Side-chain substitutions in a nanobody against an Erythrobacteraceae DUF4440 domain-containing protein

Target sequence: MQSYNAGDAEAAARHYAPDAFVFIPGQELRTGRDEIRANISRFMADPNFALAYENERLDVAASNDLAYSRGLLTVSYTDPATDAVRTIQSHYLLVMRRDPNDGWQVVQDISF

Starting nanobody (VHH) sequence: EVQLVESGGGLVQAGDSLRLSCTASGRIFSNSAIAWFRQAPGKEREFVSVIYWDTGFTDYADSVRGRFSISADSAKNTVYLQMNSLKPEDTAVYYCAVNRGFHPLNRGIPSEYEHWGQGTQVTVSS

Backbone model:
Amino acid sequence: MQSYNAGDAEAAARHYAPDAFVFIPGQELRTGRDEIRANISRFMADPNFALAYENERLDVAASNDLAYSRGLLTVSYTDPATDAVRTIQSHYLLVMRRDPNDGWQVVQDISF
Amino acid sequence: EVQLVESGGGLVQAGDSLRLSCTASGRIFSNSAIAWFRQAPGKEREFVSVIYWDTGFTDYADSVRGRFSISADSAKNTVYLQMNSLKPEDTAVYYCAVNRGFHPLNRGIPSEYEHWGQGTQVTVSS
Repeated sequence: MQSYNAGDAEAAARHYAPDAFVFIPGQELRTGRDEIRANISRFMADPNFALAYENERLDVAASNDLAYSRGLLTVSYTDPATDAVRTIQSHYLLVMRRDPNDGWQVVQDISF
Repeated sequence: EVQLVESGGGLVQAGDSLRLSCTASGRIFSNSAIAWFRQAPGKEREFVSVIYWDTGFTDYADSVRGRFSISADSAKNTVYLQMNSLKPEDTAVYYCAVNRGFHPLNRGIPSEYEHWGQGTQVTVSS
């Protein structure tokens, strides 16, 4: 399992479509690359931040223009209310759309 | 536990085609992806293409999109990179790598790939 470094926040955000949504339970909806990049940068500024994915399934529509990826998500972070490190195991679902010129981009990023 | 061996590199002329192979010795799990990266002299390793083992999800770096095509033959435990319309800028050592539990947001990050081949040289003369 690997965590992001600060240099990769911009690269990660570019994988999101301009109209992408990020849904995290208990947090405000984030939409668009600027909000998503800002959120990624905030996580990467936390020295206790670690993020690991374990894909269980990735499936592509026959039309090759829509796909999903789902699996397990493990995140560690500094809880701002207590300053203690928390580690949460949850699930993720990504929905992706293919642009013929730009490739696959995430349009929905859902944690649950 | 898996070992990856690339083959098919060589010297070609600009405009030529070349097909690289990456053969795995050992099991590739269904939630794995095989990617090609390349490294030119004095440059960082850069993402070229990826294929998700089970369903054939594929993507490409912008610099090769439309010219390169990735495919897999699961019966042979092999991934291919068909490289068409080669340019001198494609000159590099090409590496294949595998990542179990592949996540699409991490497709271009070399540290996410746990097993790497030794590489095969591709040289494109003008």

In the starting model, the binder's CDR2 lay against target L58, V60, M96 and W104, while CDR3 reached across strand residues such as Y53 and L94 to H15 on a helix. Numbering is sequential along each chain and follows no antibody scheme. All structures and binding changes below were predicted by computation, and none was observed in an experiment. Substitutions were always made in the binder, and each step was compared with the current lead, initially the starting design.

Step 1. Swapping in F57E was predicted to leave a far weaker binder. In CDR2, F57 had rested against target L58, V60, M96 and W104, and the variant could not be placed reliably on the target. A carboxylate was probably a poor occupant of this hydrophobic patch. The starting design remained the lead.

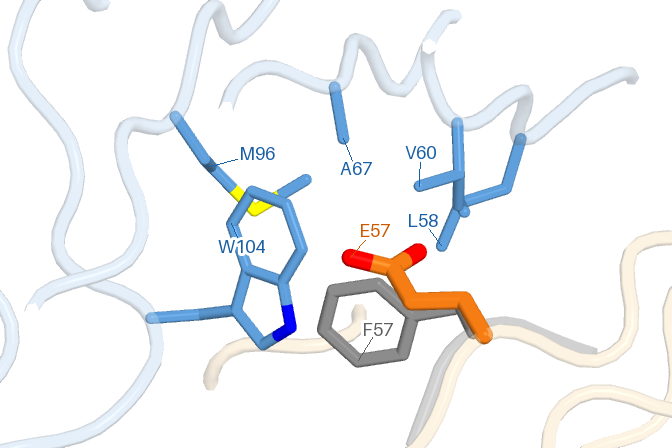
F57E laid onto the starting pose near target L58, V60, M96 and W104, with the old side chain gray, the new one orange and target residues blue. The close-ups each come from a single predicted structure, whose polar contacts are dashed; a bond that most other predictions lack is treated as absent in the text.

Step 2. D59I/P104S, in CDR2 and CDR3, strongly disfavored predicted binding. Binder D59 had touched target W104 and hydrogen-bonded to its backbone, while binder P104 had sat against target S69, L94 and M96. The variant's placement was uncertain. Isoleucine cannot make that side-chain bond, and serine lacks proline's rigidity and nonpolar surface, so either could have been responsible. The pair was dropped.

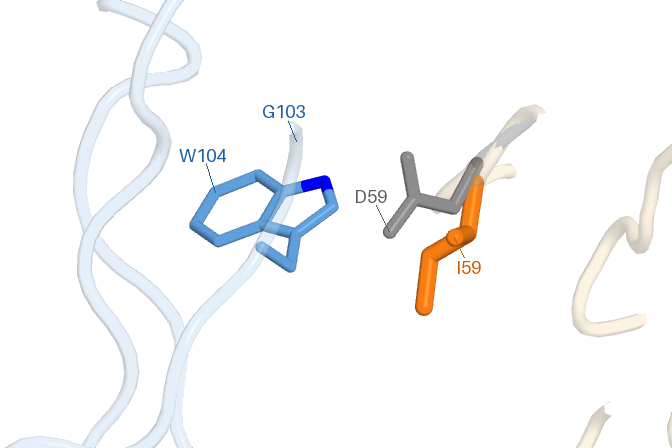
D59I laid onto the starting pose beside target G103 and W104.

Step 3. With Y52H/G101N, predicted affinity rose. In CDR2, histidine kept the tyrosine's contact with target L58 but lost its hydrogen bonds to target N55 and L58. Binder D54 also lost its salt bridge to target R57. In CDR3, glycine had bonded backbone to backbone with target N55, whereas asparagine bonded to the backbones of both Y53 and N55. This hold on the strand may have outweighed the losses, though neither substitution was tested alone. The variant became the current lead.

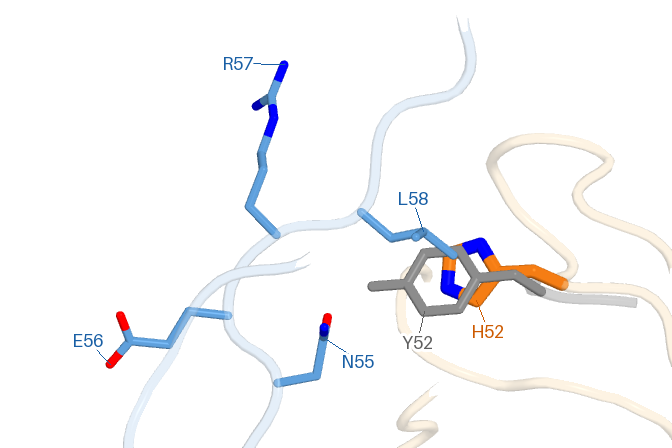
Y52H near target N55, E56, R57 and L58.

Step 4. Introducing F102Y/L105T into CDR3 gave a binder predicted to be about equally good. Tyrosine met target L58 as phenylalanine had. L105 had nestled among target H15, Y16, L94 and V106, whereas threonine reached only H15, adding a hydrogen bond through its own backbone. Binder R107 also gained contact with target H15, which perhaps helped offset the lost packing. The lead was unchanged.

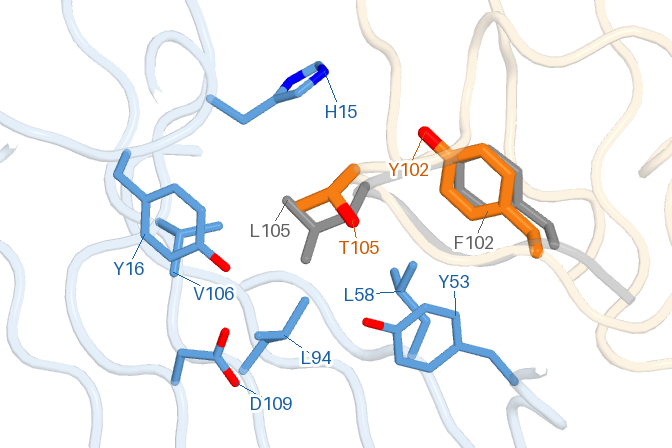
L105T and F102Y with target H15, Y16, L58, L94 and V106.

Step 5. H52Q/F102L disfavored binding in the model. Glutamine still touched target L58, but leucine at 102 lost that contact and only grazed target N55. Binder N31, in CDR1, also let go of target N55. Since phenylalanine and tyrosine had both reached L58, an aromatic ring seemed better suited to 102, although H52Q may have contributed. Neither was kept.

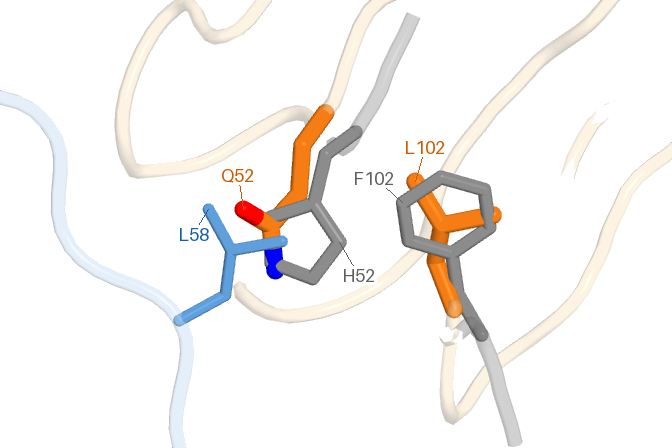
F102L and H52Q around target L58.

Step 6. After T55S/T58S in CDR2, computed affinity rose. Each substitution removed a methyl group and preserved the existing interaction: binder 55 still touched target L58, and the backbone of binder 58 still bonded to target W104. Binder D59 gained contact with target G103. The loop may have settled more comfortably, but the contacts explained little. Both serines were carried forward.

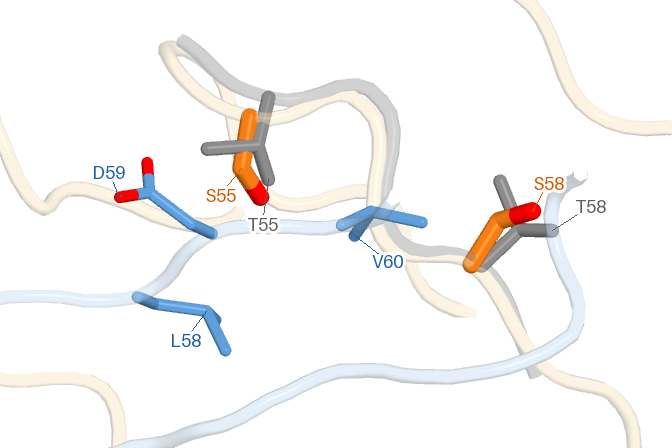
T55S and T58S near target L58, D59 and V60.

Step 7. Swapping in S55R/N101S left a weaker predicted binder. Arginine kept the contact with target L58, bonded to its backbone and formed a salt bridge with target D59. However, serine at 101 bonded only to target N55, giving up Y53, and binder F57 lost contact with target V60. The new polar interactions apparently did not cover these losses, and the lead stood.

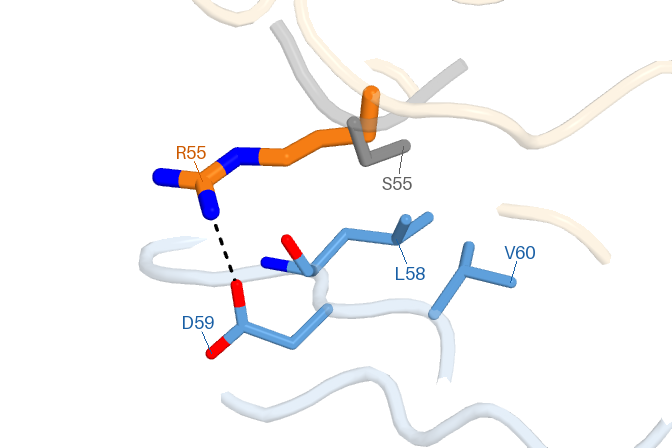
S55R beside target L58, D59 and V60.

Step 8. N106L, within CDR3, favored predicted binding. Asparagine had merely brushed target Q2, Y4 and Y53, whereas leucine settled against Y53. Binder N99 and the backbone of binder N101 also gained hydrogen bonds to that tyrosine. A nonpolar side chain probably suited the aromatic surface and helped position the neighboring loop residues. This variant became the current lead.

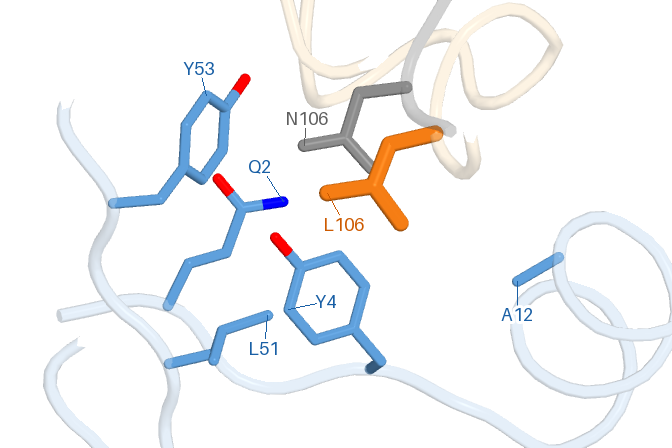
N106L among target Q2, Y4, A12, L51 and Y53.

Step 9. With F102L/L105R, modelled affinity fell sharply. Leucine at 102 again failed to reach target L58. Arginine at 105 hydrogen-bonded to target Y16 and Y53 and paired with target D109, but gave up packing against H15, L94 and V106. The hydrogen bonds to target Y53 gained in step 8 also disappeared. Burying a long, charged side chain may have added to the cost of losing the ring. The pair was discarded.

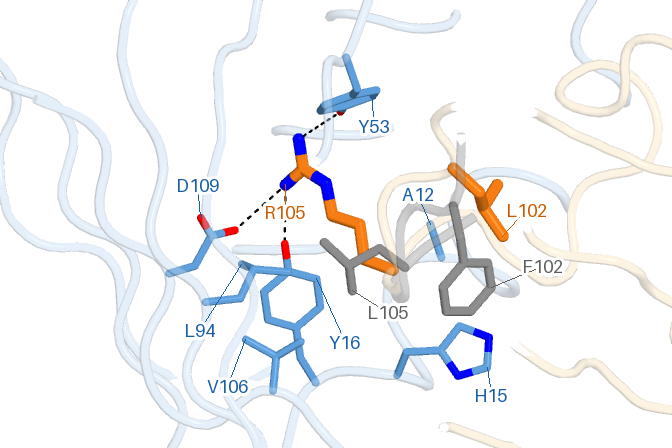
L105R and F102L with target H15, Y16, Y53, L94, V106 and D109.

Step 10. Putting in S58Y left an about equally good binder, by prediction. The backbone bond to target W104 survived, as it had with both threonine and serine. Tyrosine added a hydrogen bond to target N64, while binder N99 lost its bond to target Y53, possibly an even trade. The lead kept serine.

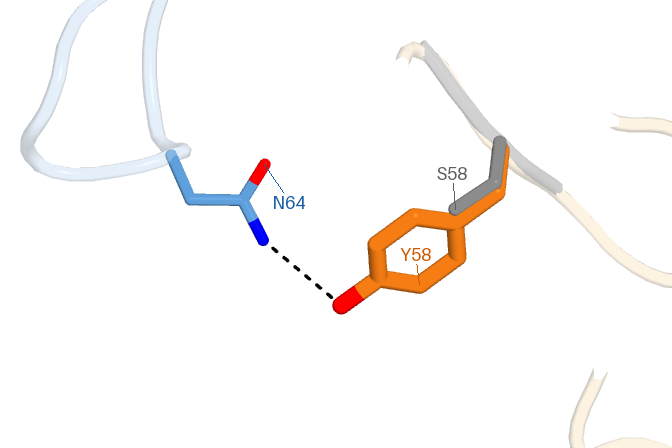
S58Y beside target N64.

Step 11. N101I/R107Y in CDR3 was computed to disfavor binding. Isoleucine touched target E54 but lost the asparagine's hydrogen bonds to Y53 and N55. R107 had lain against target H15 and bonded to the backbone of W104, whereas tyrosine scarcely reached W104. Both positions gave up backbone recognition, so the cost could not be assigned to either. Neither change was retained.

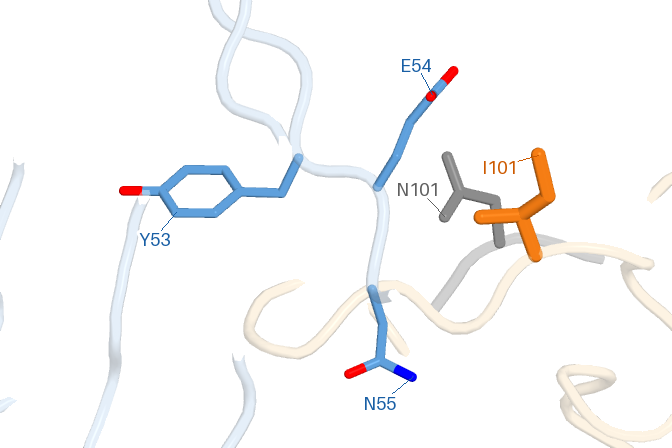
N101I beside target Y53, E54 and N55.

Step 12. With R107L alone, predicted affinity fell steeply. Leucine made no lasting contact with the target, and binder H52 and S55 also came away from target L58. Arginine's reach and hydrogen-bond donors, which neither leucine nor tyrosine had reproduced, probably helped seat the wider interface. R107 stayed.

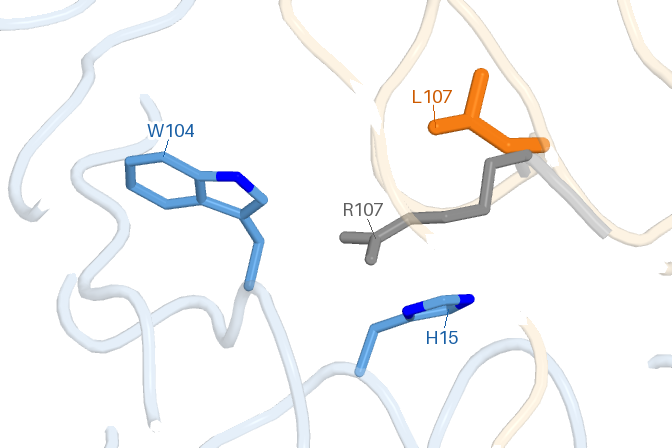
R107L near target H15 and W104.

Step 13. Swapping in N101F produced a weaker binder in the prediction. The ring lay against target Y53 and E54, but the hydrogen bonds from position 101 were gone. Consistent with the serine and isoleucine variants, this suggested that bonding to the backbones of both target Y53 and N55 was worth more than added nonpolar bulk. The lead kept asparagine.

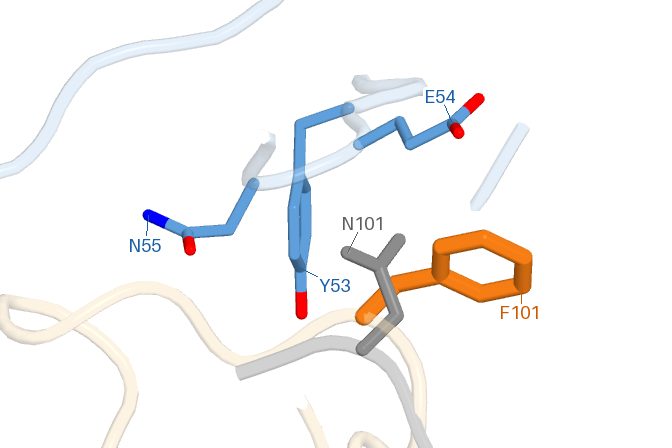
N101F beside target Y53, E54 and N55.

Step 14. H52N/I109K disfavored modelled binding. Asparagine still touched target L58. In CDR3, lysine retained the isoleucine's contacts with target Y4 and D8 and added a salt bridge to D8. Elsewhere, binder N99, P104 and L105 lost contacts with target Y53, L94 and H15, respectively. CDR3 may have shifted, though which substitution caused this was unclear. The lead was unchanged.

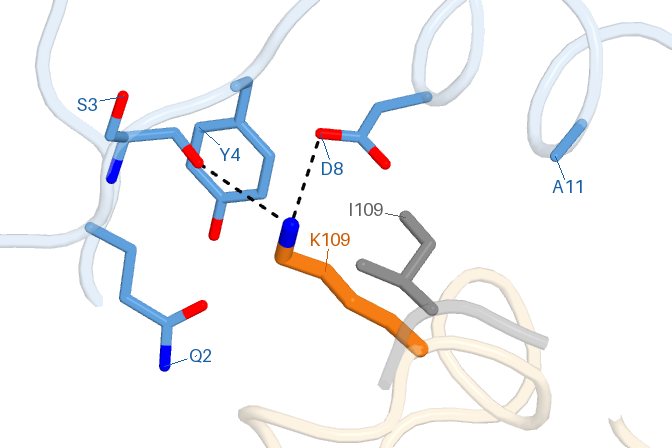
I109K near target Q2, Y4, D8 and A11.

Step 15. After L105M, computed affinity fell. Methionine touched the same target residues as leucine (H15, Y16, L94 and V106), and neighboring binder P104 lost contact with target L94. The contacts offered only a partial explanation. A compact, branched side chain may have fitted better than a longer, flexible one, which would also agree with threonine being tolerated in step 4. Leucine was retained.

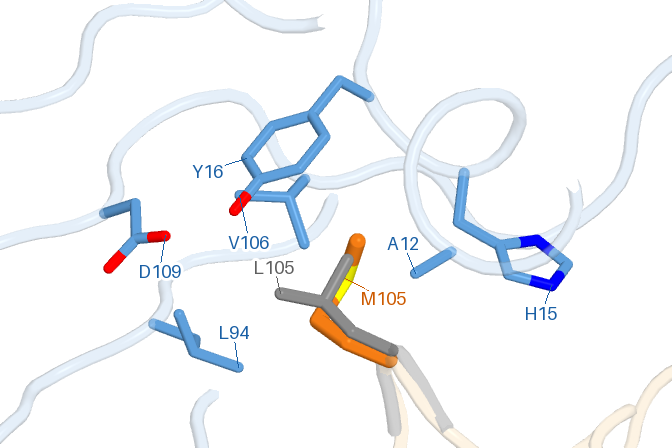
L105M among target H15, Y16, L94 and V106.

Step 16. Introducing L105Q/I109R was expected to leave a weaker binder. Glutamine kept target H15 and V106 but lost Y16 and L94. Arginine formed a salt bridge with target D8 but lost Y4, and binder S111 and E112 lost hydrogen bonds to target Q2 and Y4, respectively. Reduced nonpolar packing at either position could have been responsible. The pair was not adopted.

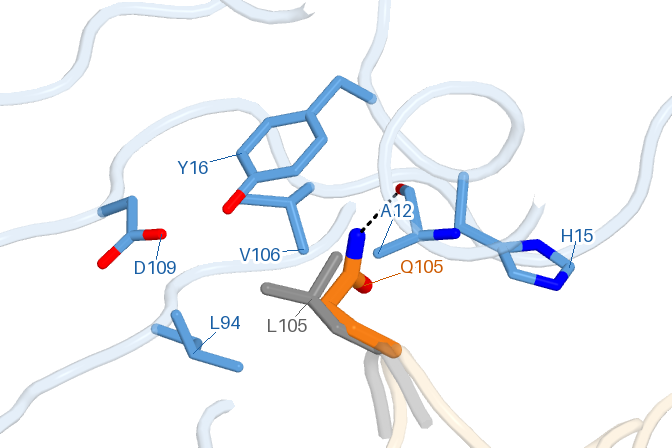
L105Q among target H15, Y16, L94 and V106.

The best design overall was the lead from step 8, carrying Y52H/T55S/T58S/G101N/N106L. It had a confidently modelled interface and was predicted to bind far better than the start.

Final sequence: EVQLVESGGGLVQAGDSLRLSCTASGRIFSNSAIAWFRQAPGKEREFVSVIHWDSGFSDYADSVRGRFSISADSAKNTVYLQMNSLKPEDTAVYYCAVNRNFHPLLRGIPSEYEHWGQGTQVTVSS

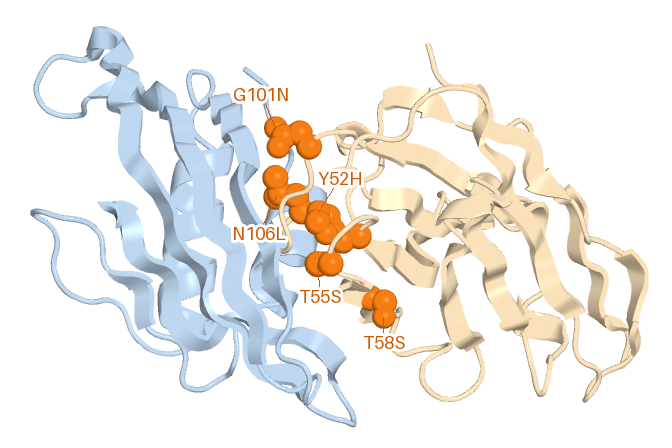
The final complex, with the target pale blue, the binder pale orange and side chains that differ from the start shown as orange spheres.

For this target, the predictions favored a hydrophobic core held in place by hydrogen bonds to the target's backbone. The clearest preferences in the binder were F57 on the patch formed by target L58, V60, M96 and W104; R107 reaching target H15 and the W104 backbone; N101 bonding along target Y53 and N55; and L106 against target Y53. Position 105 suited a compact, branched residue, with leucine filling the pocket by target Y16, L94 and V106. Evidence from paired substitutions also supported an aromatic ring at 102, histidine at 52, serines at 55 and 58 (the latter also accepted tyrosine), and retention of binder D59, P104 and I109.

The predictions argued against a negative charge at 57, nonpolar replacements at 101 or 107, and long, flexible side chains at 105. New salt bridges from binder positions 55, 105 or 109 appeared only in paired variants predicted to bind worse, so a nearby opposite charge was not enough reason to put existing packing at risk.